# Mutants of a nanobody against DinB

The target is the damage-inducible protein DinB from Mucilaginibacter.

Target sequence: MMKNYFIRLFNYDAHANRQMNGLIAQFGGLEKSRGWMAHLLAAQQIWLLRCKNLPAPGVPLWPDNSTEEMTGFITANHADWLSYLETLQPQNFDRVITYKTLKGDGFENTLSDILAHVINHGTHHRAQIGQHLKQAGATLPANDYILYVRDLEKTTS

Starting nanobody, numbered sequentially along its chain: EVQLVESGGGLVQPGGSLRLSCAASGFDISLYHLSWVRQAPGKGLEWIGRIKNSGRTDYNPSLQSLVTISRDNSKNTLYLQMNSLRAEDTATYYCARDLFFSGVPYYWGQGTTVTVSS

Here is the predicted structure of the unmutated complex.
């Protein structure tokens, strides 16, 4: 139950990221939005390494990546996250992940809370991107999560 | 599983050319930044360059006239072309998949050895 729910959330995350990155590419001169997308994707990779108990080296908070590069990274992060999620058993969602921040402070969180954080973090930065896009004159797509779910229900009936 | 396997090393005469290959499995190379790194005997690691997922390349300025990095996405294979080889180019050559945002080599191959000797 939790596995399939998070797989759906990560599928939505990739879908929404592709839409927003596509708009950033259309409306040149959107360096802040490009930076937020790059940060969102970098954070996703760091969290995955932490969940796998792998080293997470220090990184720039604002990577300077093009929208073309980020198109590939959205797909890459999604594939890597799905591969990880597919290995999980139901009891794994309650396990505690121990990790260190970039400053070296140690923390512990359940895997389920970390997964929810990754999704919420993506939504947070897409909202910042959306506001910046609207100021540039973009018409935002209807990309609320519930709309995504509705479309899935149409394809499964 | 992410795997990278280098090949094409061997003995070559000074002034010669060599193309190294890096066969990737477990991931699509077109989505990632990939690096070549070398280590001469008794020396530290020296970054040669990378190909970004866009296909653009960045090189170590000290080597950029001697090397060309390319890829064949349909074969999931990365290449390093080396020309005008010198004795100081004798090294073990590694390919690596970088972390997206830092350019830091993260998943490494086992390496292939190039020896430049007359």

Every structure and effect on binding described here comes from computation rather than experiment.

## Asn53 to Arg and Ser54 to His

One would expect this mutant to bind more weakly than the starting design, the first reference. In the reference's CDR2, Asn53 hydrogen-bonds to the backbone of target Glu69, and Ser54 grazes target Glu68. The mutant cannot be placed reliably, so its contacts offer no explanation.

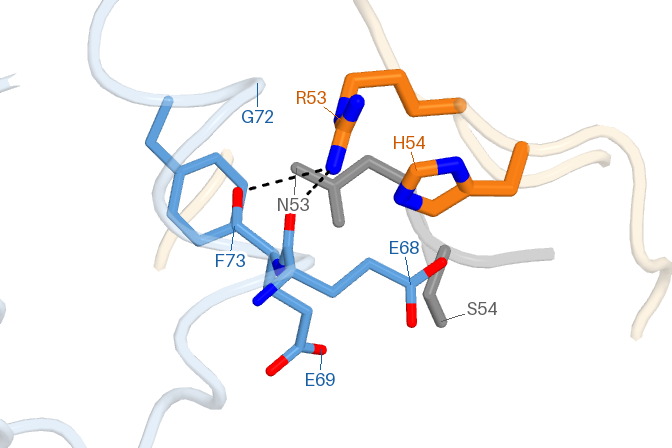
Asn53 to Arg and Ser54 to His near target Glu68, Glu69 and Phe73, with old side chains gray, new ones orange and target residues blue. In every panel, a dashed line is a polar contact in that particular model; some don't hold up in repeat predictions, and the text doesn't count them.

## Ser54 to Thr

The predicted outcome is a large improvement. Threonine packs against target Glu68 and Glu69, where serine only brushes the former, and binder His33 gains a hydrogen bond to that same Glu69. The added methyl group probably improves the fit against this helix. This mutant becomes the reference.

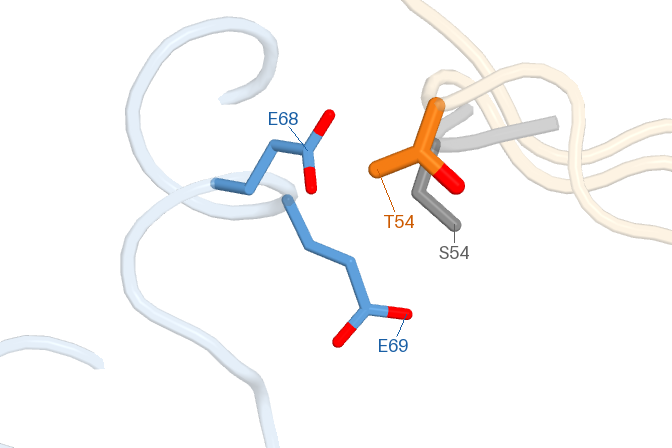
Ser54 to Thr beside target Glu68 and Glu69.

## His33 to Ile and Asn53 to Arg

Should these mutations be adopted, the target is predicted to be held far more weakly. Both original residues hydrogen-bond to target Glu69, and the mutant has no dependable binding geometry. Arg53 again accompanies an uncertain placement, perhaps through crowding, but is not tested alone.

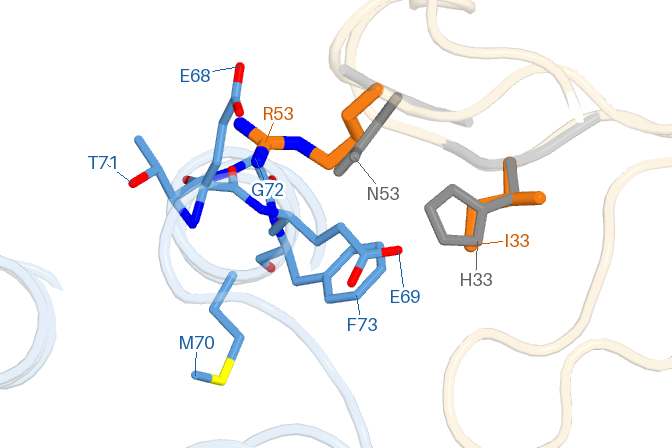
His33 to Ile and Asn53 to Arg, laid onto the reference's pose, near target Glu69 and Phe73.

## Lys52 to His and Tyr106 to Met

This change greatly hurts predicted binding. Histidine reduces lysine's salt bridge with target Glu69 to a hydrogen bond, and binder His33 loses its bond there. In CDR3, methionine still touches target Leu49 but lacks tyrosine's hydroxyl for bonding to the backbone of target Pro55. Either mutation could be responsible.

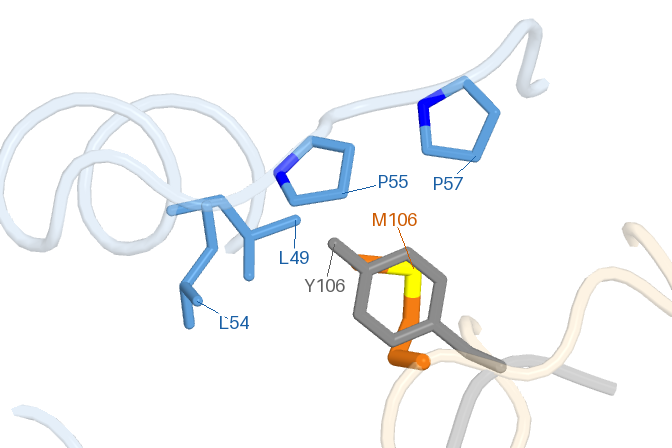
Tyr106 to Met near target Leu49 and Pro55.

## His33 to Phe

If the binder takes on this CDR1 mutation, its engagement is expected to be enhanced. Phenylalanine gives up the hydrogen bond to target Glu69 but still packs against that residue and target Phe73. A larger, nonpolar ring apparently offers more than the bond does. Phe33 joins Thr54 in the reference.

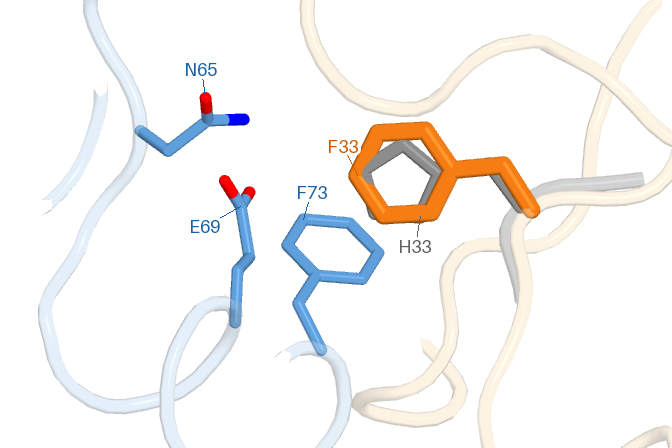
His33 to Phe beside target Glu69 and Phe73.

## Asp98 to Glu and Phe100 to Ile

This CDR3 mutant is expected to bind more tightly than the reference. Neither acid at position 98 makes steady contact. Isoleucine retains phenylalanine's packing against target Gln45 and Phe73 but leaves target Leu41, Ala42 and Asn65. Binder Phe101 sheds some contacts, while binder Leu99 gains target Leu49, Ala56 and Val59. The loop may settle better, although the credit cannot be divided. Both mutations enter the reference.

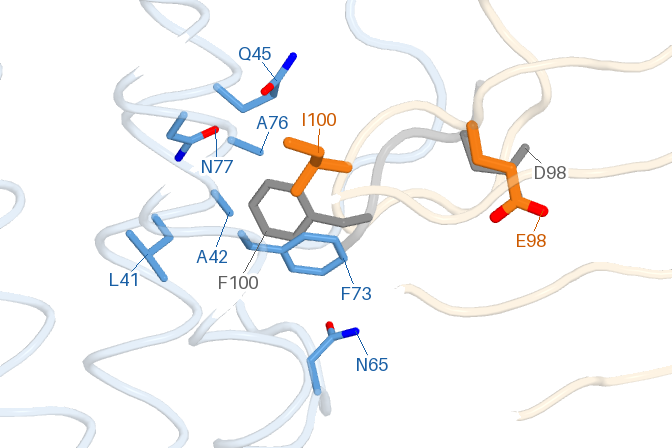
Asp98 to Glu and Phe100 to Ile, with target Leu41, Gln45 and Phe73.

## Tyr32 to Arg and Leu99 to Tyr

The computed result is a large loss of engagement. Arg32 turns a hydrogen bond with target Asp80 into a salt bridge, but binder Arg97 loses its own, suggesting competition for one carboxylate. Tyr99 bonds to the backbone of target Pro55 yet forfeits leucine's packing against target Gln45, Ala56 and Val59. The reference stands.

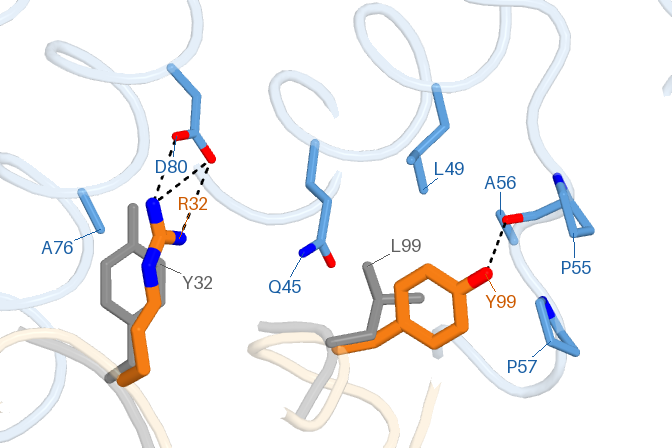
Tyr32 to Arg and Leu99 to Tyr, with target Leu49, Pro55 and Asp80.

## Phe101 to Asn

With this mutation, the modelled hold on the target is far weaker. Phenylalanine lies against a largely hydrophobic patch of target Leu41, Ala42, Pro63, Asn65 and Phe73. Asparagine leaves target Leu41 and Asn65 and bonds to the backbone of target Ala38, which probably does not repay the cost of burying a polar amide.

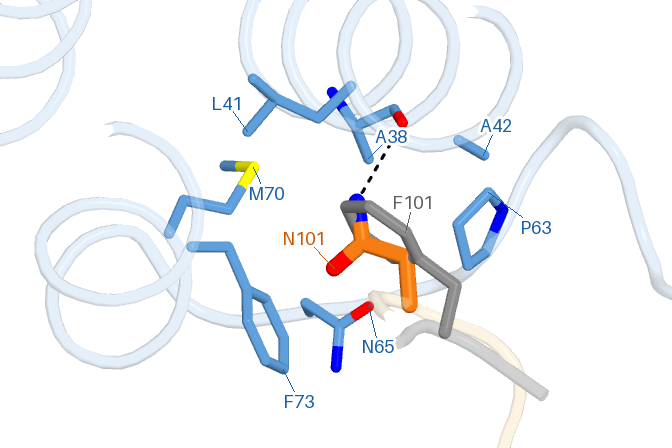
Phe101 to Asn among target Ala38, Ala42, Pro63 and Phe73.

## Ile100 to Leu

This change is about neutral for predicted binding. Leucine keeps the contacts with target Gln45 and Phe73 and also reaches target Ala76 and Asn77, without evident benefit. Either aliphatic shape seems to fit, and the reference keeps Ile100.

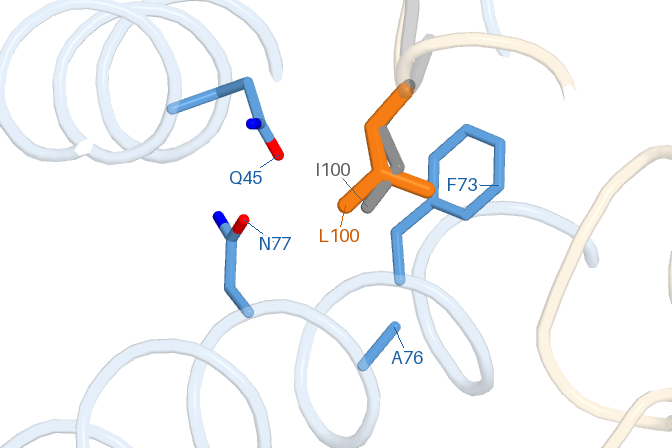
Ile100 to Leu near target Gln45, Phe73, Ala76 and Asn77.

## Phe101 to Val

If the binder takes on valine here, its engagement is predicted to be preserved. Valine retains target Ala42, Pro63 and Phe73 and adds target Ala38 and Pro60, while binder Ile100 takes over target Leu41. Binder Leu99 and Ser102 lose the same contacts as in the Asn101 mutant, which points to polarity as asparagine's problem. Phe101 stays.

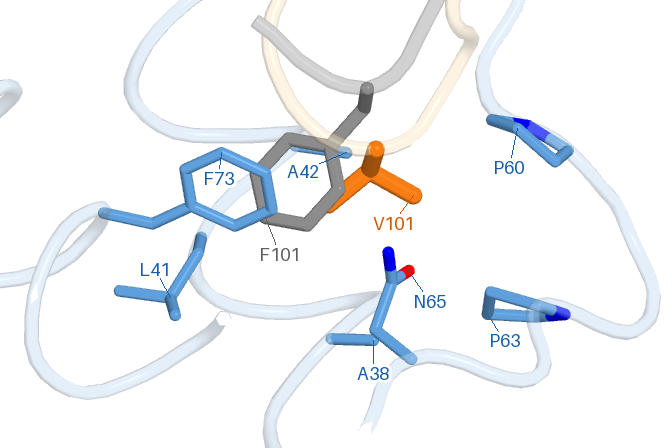
Phe101 to Val among target Ala42, Pro60, Pro63 and Phe73.

## Leu31 to Met and Ser102 to Thr

One would expect far weaker binding from this mutant. Methionine, like leucine, rests against target Thr75 and Ala76. Ser102 bonds to the backbone of target Pro57 and lies along target Gly58 and Val59, whereas threonine merely skims target Pro60. Branching may be unwelcome so close to this loop, though Met31 could also contribute.

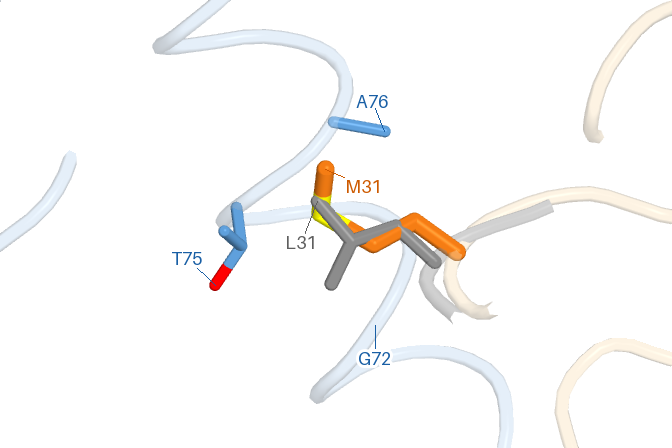
Leu31 to Met near target Gly72, Thr75 and Ala76.

## Phe33 to Leu and Val104 to Gly

The predicted outcome for engagement is a large loss. Leu33 keeps target Phe73 but no longer reaches target Glu69, and glycine removes valine's contact with target Pro57. Binder Leu99 and Ser102 also lose contacts with that target loop. Gains at binder Tyr32 and Ile100 apparently cannot offset thinner packing in both places.

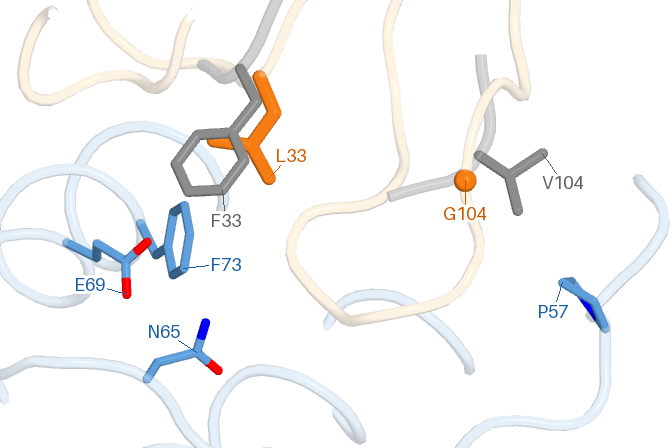
Phe33 to Leu and Val104 to Gly, with target Pro57, Glu69 and Phe73.

## Leu31 to Gln and Tyr106 to Leu

Should this pair be adopted, the target is expected to be held much more weakly. Gln31 keeps leucine's contacts and adds target Gly72. Leu106 loses tyrosine's bond to the backbone of target Pro55 and its packing against target Pro57, and only grazes target Leu49. Losing tyrosine is the likelier cause, but is not isolated.

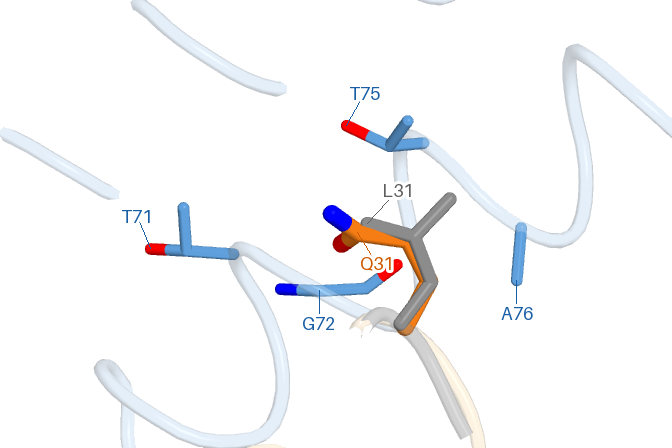
Leu31 to Gln near target Gly72, Thr75 and Ala76.

## Asp28 to Thr

This change leaves computed binding about the same. Neither residue touches the target steadily, so the charge at this CDR1 position probably matters little. Asp28 is retained.

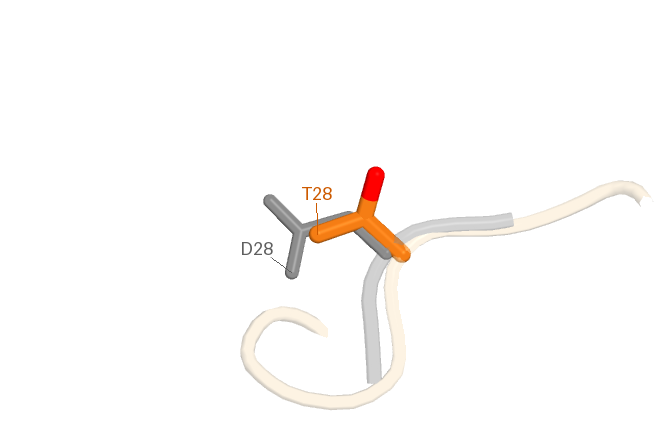
Asp28 to Thr, with no target residue close enough to draw.

## Thr54 to Asn and Ile100 to Tyr

If the binder carries both mutations, its engagement is predicted to be severely impaired. Asn54 loses threonine's contact with target Glu69. Tyr100 adds hydrogen bonds to target Asn77 and the backbone of target Leu41 and Ala42, but binder Leu99 loses target Ala56 and Val59, and binder Phe101 changes partners. The bulky ring may displace its neighbours, though either mutation could explain the result.

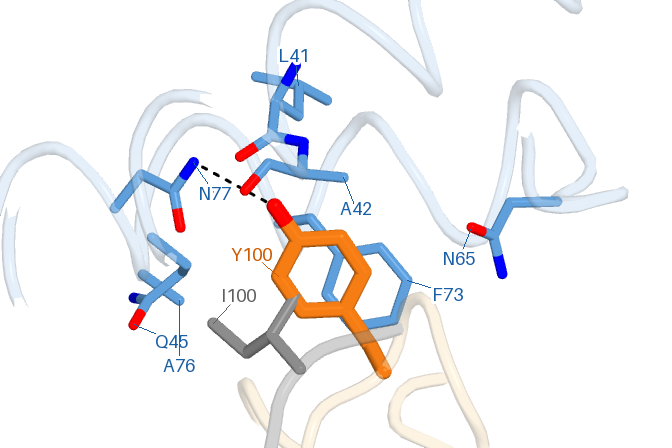
Ile100 to Tyr among target Leu41, Ala42, Phe73 and Asn77.

## Arg56 to Tyr and Phe101 to Val

One would expect this mutant to bind about as tightly as the reference. Position 56 in CDR2 makes no lasting contact with either side chain. Val101 again covers target Ala42, Pro63 and Phe73, and gains at binder Ile100 and Ser102 may balance losses at binder Leu99. Neither mutation is kept.

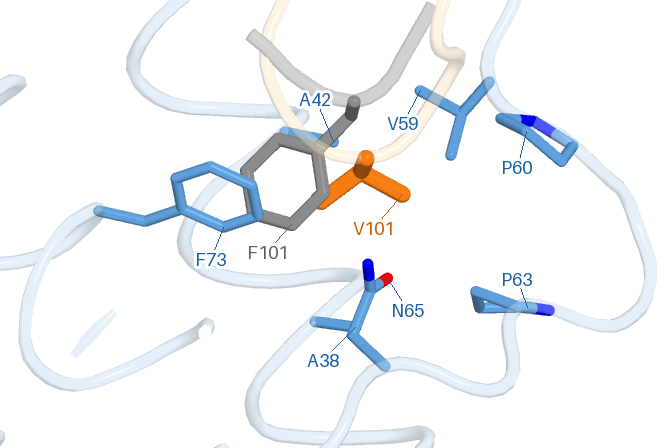
Phe101 to Val near target Ala38, Ala42, Pro63 and Phe73.

## The resulting design

The best design carries His33 to Phe, Ser54 to Thr, Asp98 to Glu and Phe100 to Ile. Its interface is modelled with confidence, and it is predicted to bind far better than the start.

Final sequence: EVQLVESGGGLVQPGGSLRLSCAASGFDISLYFLSWVRQAPGKGLEWIGRIKNTGRTDYNPSLQSLVTISRDNSKNTLYLQMNSLRAEDTATYYCARELIFSGVPYYWGQGTTVTVSS

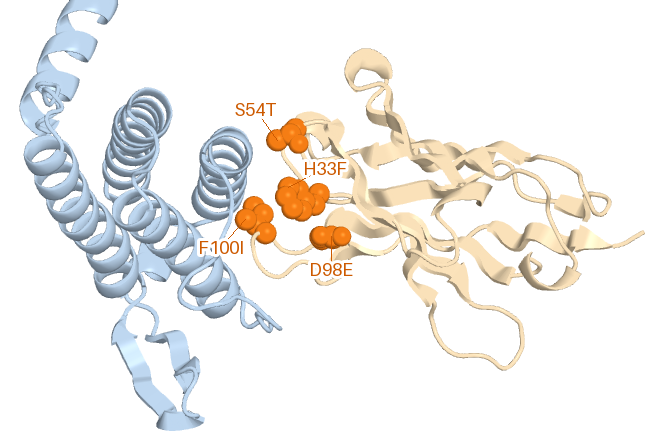
The final complex, with the target pale blue, the binder pale orange and side chains that differ from the start as orange spheres.

## What DinB wants from a binder

Along the target helix from Glu68 to Asp80, the predictions favor threonine at binder position 54 and phenylalanine at 33, each supported by a single mutation. Paired mutations suggest keeping binder Lys52 and Asn53 against target Glu69, and binder Tyr32 and Arg97 against target Asp80.

Around target Ala42, Gln45 and Phe73, they favor nonpolar CDR3 side chains: isoleucine or leucine at 100, and phenylalanine or valine at 101. The target loop from Pro55 to Val59 appears well served by binder Leu99, Ser102, Val104 and Tyr106, which combine packing with hydrogen bonds to its backbone, although this evidence also comes from paired mutations.

The predictions disfavor asparagine at binder position 101 and, less certainly, arginine at 32 or 53 and tyrosine at 99 or 100. In these models, a new hydrogen bond seldom compensates for disturbed packing.